# Designing a minibinder against NADH-quinone oxidoreductase subunit E

The starting design is a helical minibinder of 88 residues that rests its first, third and fourth helices against bacterial NADH-quinone oxidoreductase subunit E. No binding was measured; every structure and outcome here is a computed prediction.

Target sequence: MPVLTEELREQIRAHFPKYPNKRAVTLPALHLVHDAQRCVSTEAIREIAELLELHPSEVHDTMTFYQFFKDEKNPLGRHRVWVCRSISCALRGGEELLGQICDKYHVHPGETTADGKFTLEFAECLGACEGAPCALVDEDCHMNLDVNSAAKVIDELK

Starting binder: SRELRRRIQFLMRLIVENYGIELSDEQRAFYDSFVELDPEEVPHFSEEEKESILMFLHHLAMELGKQGERKAALAVLQEIYALRQFKN

Predicted starting complex, target first:
């Protein structure tokens, strides 16, 4: 039985005229499925590959290369919280902040809380992070965090 | 939204100027017009603009993936996620 709904299949197909070829639609397709299903299952990988006329290994390699997409064993929570681990953040206690959040919410890095509220992860930064320790919570960047200010942000998430 | 726009503009510049990314004429035109916009003058994203930005960012992520630049590609994916979650 297919795991991609016809709605998701049509959303993926809608990208075909906008991109130079079907291979270029791999990341958009992964994002669409991941957002809708909170993971990309093995079966979803096969179905995406069929739609894009690619070998399943190509889709799988793209899915796993970035360490961004979740598989069916560890689905994404309702929110994502990335704590920056750049050298600047490490020098300003970013790894300590992550550990404090892990302890407070009973979650390990890369995992989702038991109530499904959020997934906790490390983030990379391409430059100096002047606001360290910082975290990206969904679309919002929060700077100069400690465990108390981070908890205020996280506790307001639904 | 102005902060998100600034982050995306900064990231696009950094990657396009430093990673040897191939751009079509259409992609170059979009890039040139987008990175010079003042975020204070364009505080919101139209749905058309969001789609154009996402298409460009997906191109960057795929090209960085071909280069093996996982950290840079992940930064692009994080901003893709942020833009997809953003509501005006």
């Amino acid at each position: 039985m297919p795991v991609l709904t016809e709605e998701l299949r049509e959303q993926i197909r809608a990208h075909f005229p906008k991109y130079p070829n079907k291979r270029a639609v791999t990341l958009p397709a992964l994002h669409l499925v991941h957002d809708a299903q909170r993971c990309v299952s093995t079966e979803a990988i096969r179905e995406i590959a069929e739609l894009l006329e690619l070998h399943p290994s190509e889709v799988h390699d793209t899915m796993t290369f970035y360490q961004f997409f979740k598989d069916e064993k560890n689905p994404l929570g309702r929110h994502r919280v990335w704590v920056c681990r750049s050298i600047s953040c490490a020098l300003r206690g970013g790894e300590e902040l992550l550990g404090q959040i892990c302890d407070k919410y009973h979650v390990h890095p890369g995992e989702t809380t038991a109530d499904g509220k959020f997934t906790l992860e490390f983030a990379e930064c391409l430059g100096a992070c002047e606001g360290a320790p910082c975290a990206l919570v969904d679309e919002d960047c929060h700077m100069n965090l400690d465990v108390n200010s981070a908890a205020k942000v996280i506790d307001e998430l639904k | 939204s102005r902060e998100l726009r600034r982050r995306i503009q900064f990231l696009m510049r950094l990657i396009v100027e430093n990673y040897g990314i191939e751009l079509s004429d259409e992609q170059r035109a979009f890039y040139d017009s987008f990175v010079e916009l003042d975020p204070e003058e364009v505080p919101h994203f139209s749905e058309e603009e969001k789609e154009s930005i996402l298409m460009f960012l997906h191109h960057l992520a795929m090209e960085l993936g071909k280069q093996g630049e996982r950290k840079a590609a992940l930064a692009v994916l994080q901003e893709i996620y942020a833009l997809r979650q953003f509501k005006n």

Helix 4 supplies most of the interface, running from the target's Phe65, Tyr66 and Phe68 toward its His31, Asp35, Asp138 and Glu139. Helix 1 lays Leu11, Leu14 and Ile15 against the target's loop residue Leu126. Helix 3 covers the target's Lys18, Tyr19, Leu27 and Pro28, with its own Glu51 forming a salt bridge to the lysine.

Each trial edits the binder and is compared with the current lead, the best design so far.

## Trial 1: Leu77His and Gln78Arg

Together, Leu77His and Gln78Arg are predicted to improve binding. In helix 4, Leu77 sits among the target's Leu27, His31, Tyr66 and Phe68. Histidine keeps these neighbours, reaches Phe69 and hydrogen-bonds to His31, suiting a site that is both aromatic and polar. The new arginine stays against the target's Trp82 and adds a hydrogen bond to its Glu124 backbone. Either edit could account for the gain, and both enter the current lead.

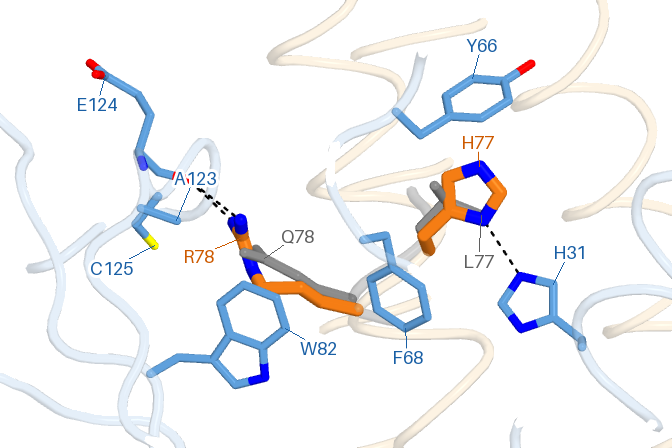
Leu77His and Gln78Arg near the target's His31, Tyr66, Phe68, Trp82 and Glu124, with old side chains gray, new ones orange and target residues blue. Here and below, any dashes link polar atoms that lie close in one sampled model; a bond that most other predictions lack is treated as absent in the text.

## Trial 2: Gln85Arg

With Gln85Arg, the modelled interface improves greatly. Near the end of helix 4, glutamine only grazes the target's Asp35 and Glu139. Arginine forms salt bridges with the target's Asp138 and Glu139, and the binder's Tyr81 gains a hydrogen bond to Asp138. Attraction to this acidic loop apparently outweighs repulsion from the target's nearby Arg38. The edit is kept.

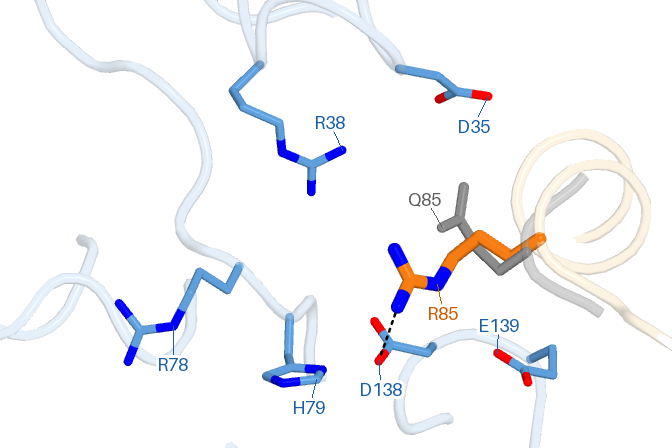
Gln85Arg with the target's Asp35, Arg38, Asp138 and Glu139.

## Trial 3: Ala82Val and Arg85Glu

Ala82Val with Arg85Glu is predicted to be highly deleterious. In the current lead, both positions face the target's Glu139; the variant cannot be placed reliably. Glutamate would bring negative charge to an acidic loop, and valine might crowd it, but their effects cannot be separated. Both are discarded.

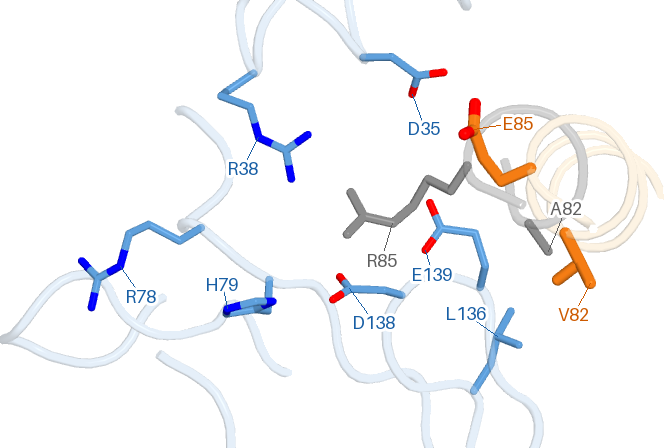
Ala82Val and Arg85Glu with the target's Arg38, Leu136, Asp138 and Glu139.

## Trial 4: Leu14Phe

Leu14Phe is predicted to be neutral. Either side chain at this helix 1 position lies against the target's Leu126, and the binder's Phe10 now meets the target's Gly127. Extra hydrophobic bulk seems to offer little here, so leucine stays.

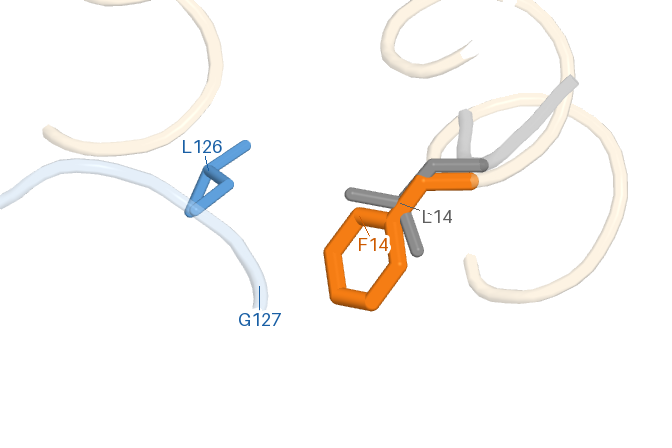
Leu14Phe beside the target's Leu126 and Gly127.

## Trial 5: Arg78Asn and Arg84Ile

The combination of Arg78Asn and Arg84Ile is predicted to impair binding severely. The binder's Arg78 touches the target's Trp82, Leu136 and Glu124 backbone. Arg84, also in helix 4, lies along the target's His31 and Leu32 and forms a salt bridge with its Asp35. Both replacements are shorter and uncharged, and no dependable pose emerges. Either could be responsible, and neither is kept.

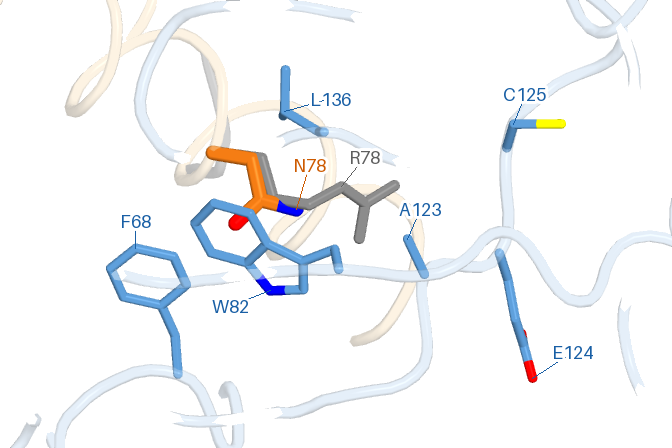
Arg78Asn, with the variant laid onto the earlier pose, near the target's Trp82, Glu124 and Leu136.

## Trial 6: Leu11Gln and Arg84Tyr

Under Leu11Gln and Arg84Tyr, the modelled interface deteriorates sharply. The binder adopts a different pose. Position 11 in helix 1, previously just brushing the target's Leu126, now hydrogen-bonds to its Thr62 and Tyr66. Tyr84 has no consistent partner, so the salt bridge to the target's Asp35 is gone. The new hydrogen bonds evidently do not compensate, and the current lead stands.

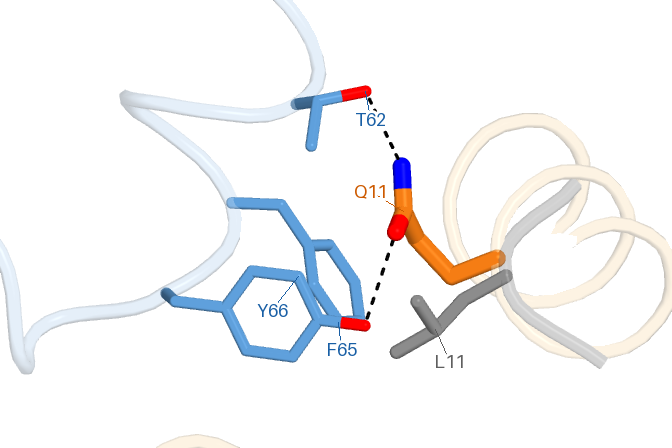
Leu11Gln, with the old binder laid onto the new pose, beside the target's Thr62, Phe65 and Tyr66.

## Trial 7: Arg84Phe

Arg84Phe alone is predicted to be very harmful. Without arginine's contacts to the target's His31, Leu32 and Asp35, the binder's placement becomes uncertain. Phenylalanine offers packing surface but cannot pair with a carboxylate. This suggests that losing Arg84 could by itself explain the previous two trials. Arginine remains.

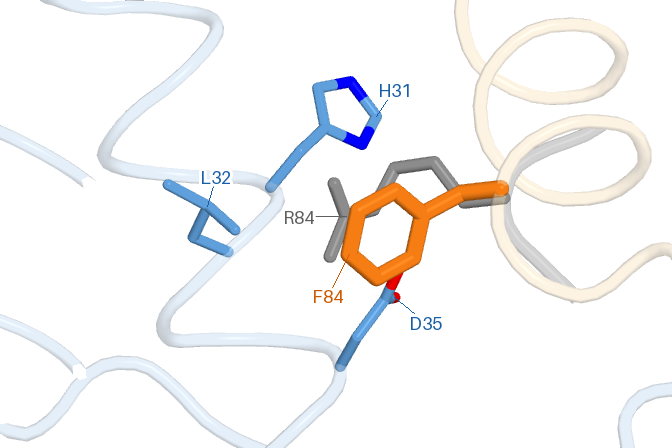
Arg84Phe, with the variant laid onto the earlier pose, near the target's His31, Leu32 and Asp35.

## Trial 8: Arg70Tyr and Arg84His

The design with Arg70Tyr and Arg84His is far inferior by the score. Early in helix 4, Arg70 lies against the target's Phe65, Tyr66 and Gln67 and hydrogen-bonds to the Phe65 backbone. The variant has no trustworthy pose. Histidine, short and mostly uncharged, is probably a poor partner for the target's Asp35, so we learn little about position 70 itself. Both edits are dropped.

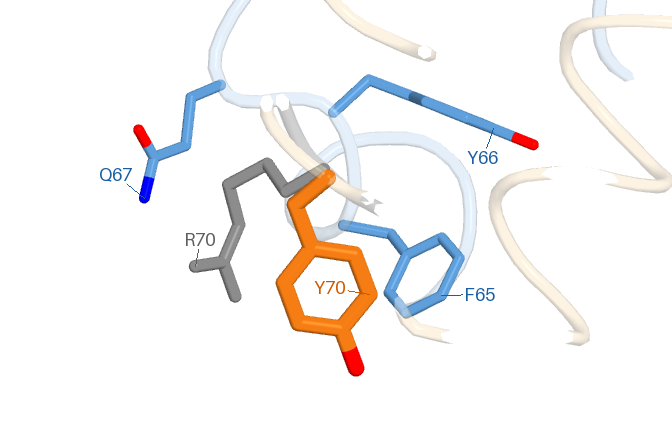
Arg70Tyr beside the target's Phe65, Tyr66 and Gln67.

## Trial 9: Arg85Phe

Arg85Phe is predicted to weaken binding greatly. The ring still touches the target's Asp138 and Glu139, and the binder's Phe86 joins it against Glu139, but the salt bridges disappear. Considering glutamine, glutamate and phenylalanine together, this position seems to need positive charge rather than mere contact. The current lead keeps arginine.

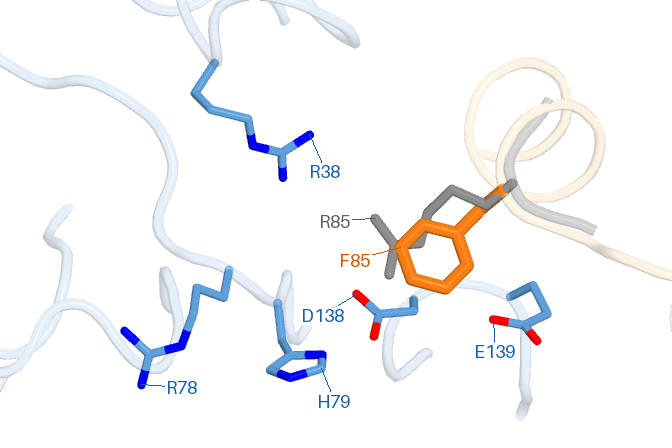
Arg85Phe with the target's Arg38, Asp138 and Glu139.

## Trial 10: Leu14Arg

Leu14Arg is predicted to be beneficial. Arginine preserves the packing against the target's Leu126 and adds a hydrogen bond to that residue's backbone. Elsewhere, the binder's Phe10 meets the target's Gly127, while its Arg78 leaves the target's Leu136. The Phe10 contact also appeared with Leu14Phe, without benefit, so the hydrogen bond is the likelier cause. This variant becomes the current lead.

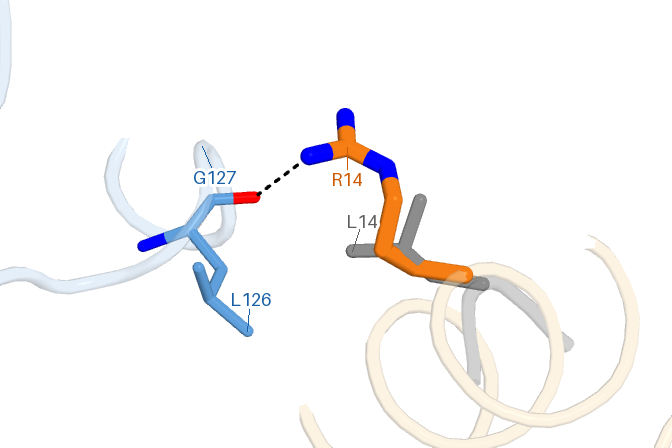
Leu14Arg beside the target's Leu126 and Gly127.

## Trial 11: Arg7Gln and Leu74Trp

When Arg7Gln accompanies Leu74Trp, the modelled interface deteriorates badly. In helix 1, position 7 trades a hydrogen bond to the target's Glu139 backbone for packing against its Cys141. In helix 4, tryptophan keeps leucine's contacts with the target's Phe68 and Trp82, reaches Glu121 and Ala123, and hydrogen-bonds to the Tyr66 and Gln67 backbone. These broader contacts do not explain the decline, and neither edit is tested alone. Both are rejected.

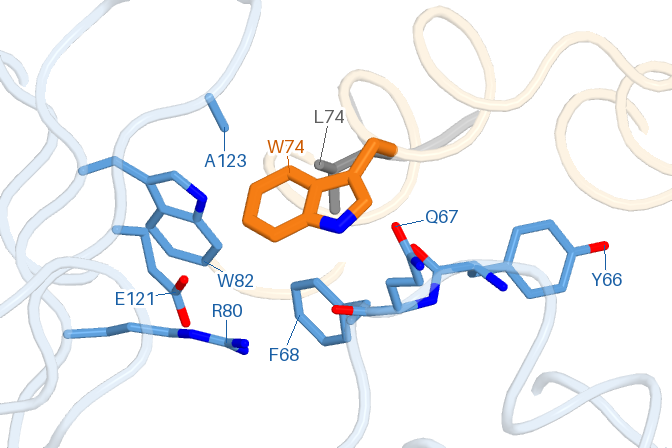
Leu74Trp among the target's Tyr66, Gln67, Phe68, Trp82, Glu121 and Ala123.

## Trial 12: Arg78Tyr

Arg78Tyr is predicted to be harmless, though no gain. Tyrosine stays on the target's Trp82, also meets its Phe68 and Arg80, and hydrogen-bonds to Glu121 instead of the Glu124 backbone. One arrangement of packing and hydrogen bonding appears to substitute for another. The current lead is unchanged.

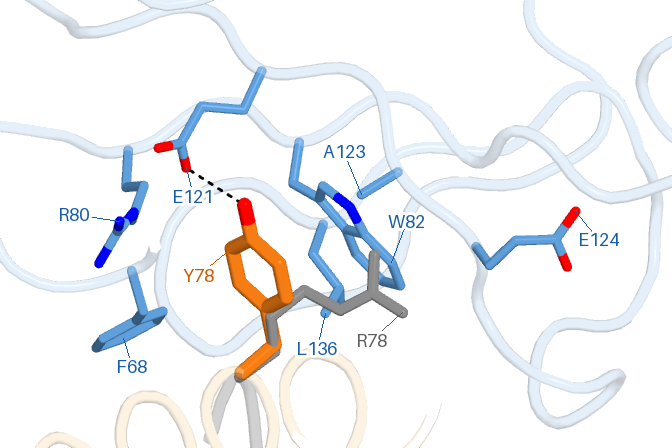
Arg78Tyr among the target's Phe68, Arg80, Trp82, Glu121 and Glu124.

## Trial 13: Arg78Gln

Arg78Gln, which restores the starting residue, leaves predicted binding about the same. Glutamine retains both the contact with the target's Trp82 and the hydrogen bond to its Glu124 backbone, while also touching Ala123 and Leu136. Charge therefore seems dispensable here, which points to Leu77His as the likelier source of the first trial's gain. With no advantage to switching, arginine stays.

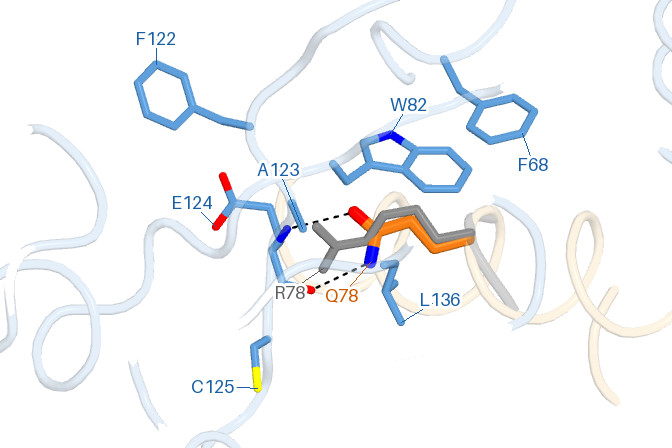
Arg78Gln with the target's Trp82, Ala123, Glu124 and Leu136.

## Trial 14: His77Ser and Phe86Tyr

His77Ser plus Phe86Tyr is predicted to be strongly deleterious. No reliable pose is found. Serine is probably too small to fill histidine's place among the target's Leu27, His31, Tyr66, Phe68 and Phe69. The binder's Phe86, just beyond helix 4, only skims the target's Glu139, making its replacement the less likely cause, though this is untested. Neither edit is carried forward.

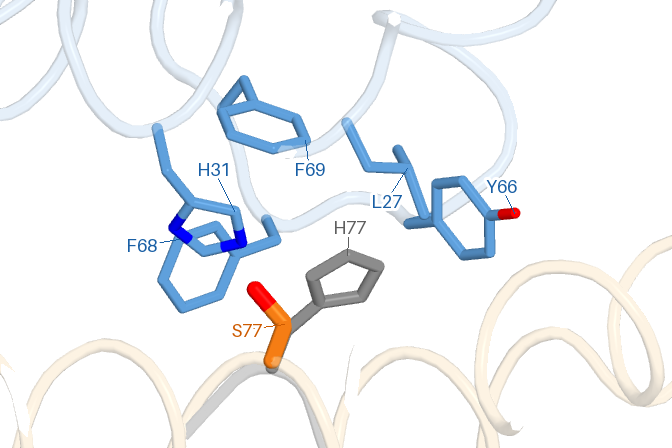
His77Ser, with the variant laid onto the earlier pose, among the target's Leu27, His31, Tyr66, Phe68 and Phe69.

## Trial 15: Phe10Gln

Phe10Gln makes little difference to predicted binding. In helix 1, phenylalanine rests on the target's Gly127 and Ala128, whereas glutamine finds no lasting partner. The binder's Leu11 and Ala75 lose the target's Leu126, and its Arg14 loses the backbone hydrogen bond. However, the binder's Arg78 now packs against Leu126 and hydrogen-bonds to the target's Cys125 backbone, which may compensate. Phenylalanine is retained.

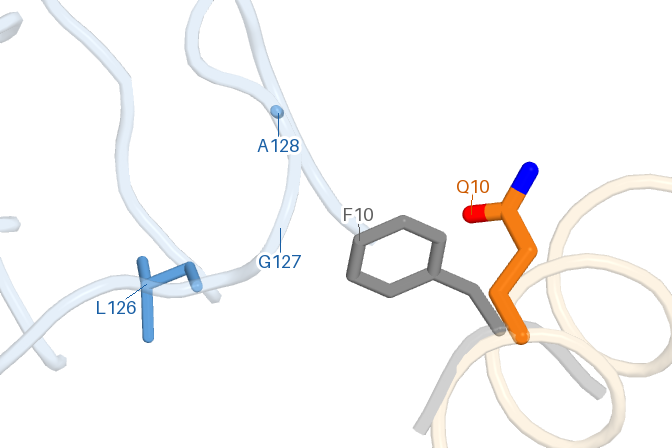
Phe10Gln beside the target's Leu126, Gly127 and Ala128.

## Trial 16: Phe10Tyr and His77Arg

Phe10Tyr with His77Arg is predicted to impair binding drastically. The variant cannot be positioned with confidence. Since position 10 tolerated glutamine, suspicion falls on the long, charged arginine, which may fit poorly in histidine's largely aromatic site beside the target's His31. Tyrosine could still contribute, and both edits are set aside.

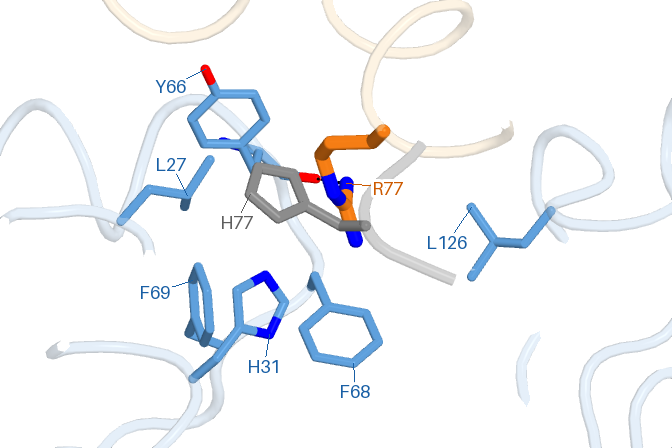
His77Arg among the target's Leu27, His31, Tyr66, Phe68 and Phe69.

## The final design

The best design is that of trial 10, carrying Leu14Arg, Leu77His, Gln78Arg and Gln85Arg. It is far superior to the start by the score, and its interface is predicted with confidence.

Final binder: SRELRRRIQFLMRRIVENYGIELSDEQRAFYDSFVELDPEEVPHFSEEEKESILMFLHHLAMELGKQGERKAALAVHREIYALRRFKN

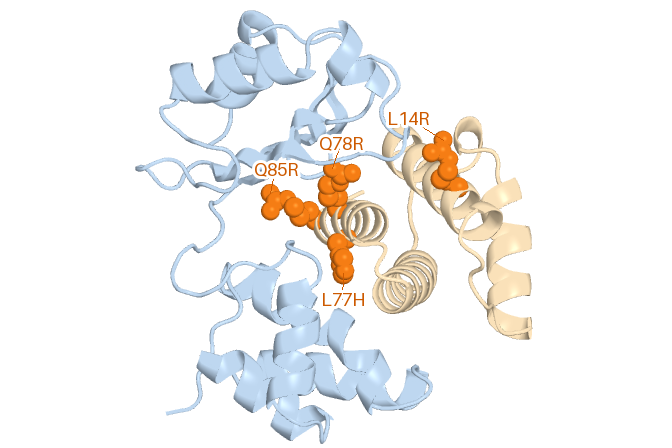
The final complex, with the target pale blue, the binder pale orange and side chains that differ from the start as orange spheres.

## What this target wants from a binder

Above all, the predictions favor arginines at binder positions 84 and 85, paired with the target's Asp35 and its Asp138 and Glu139, respectively. At 77 they favor histidine, which fits the aromatic site and hydrogen-bonds to the target's His31. At 14 they favor arginine, which can both pack against the target's Leu126 and bond to its backbone.

Position 78 accepts arginine, glutamine or tyrosine, each combining contact with the target's Trp82 and a hydrogen bond. Position 10 tolerates glutamine. The binder's Tyr81 and helix 3 also contribute contacts, but are never varied.

The predictions argue most clearly against replacing Arg84 or Arg85 with uncharged rings. Acid at 85, serine or arginine at 77, and glutamine at 7 with tryptophan at 74 also look unfavorable, although that evidence comes only from paired edits.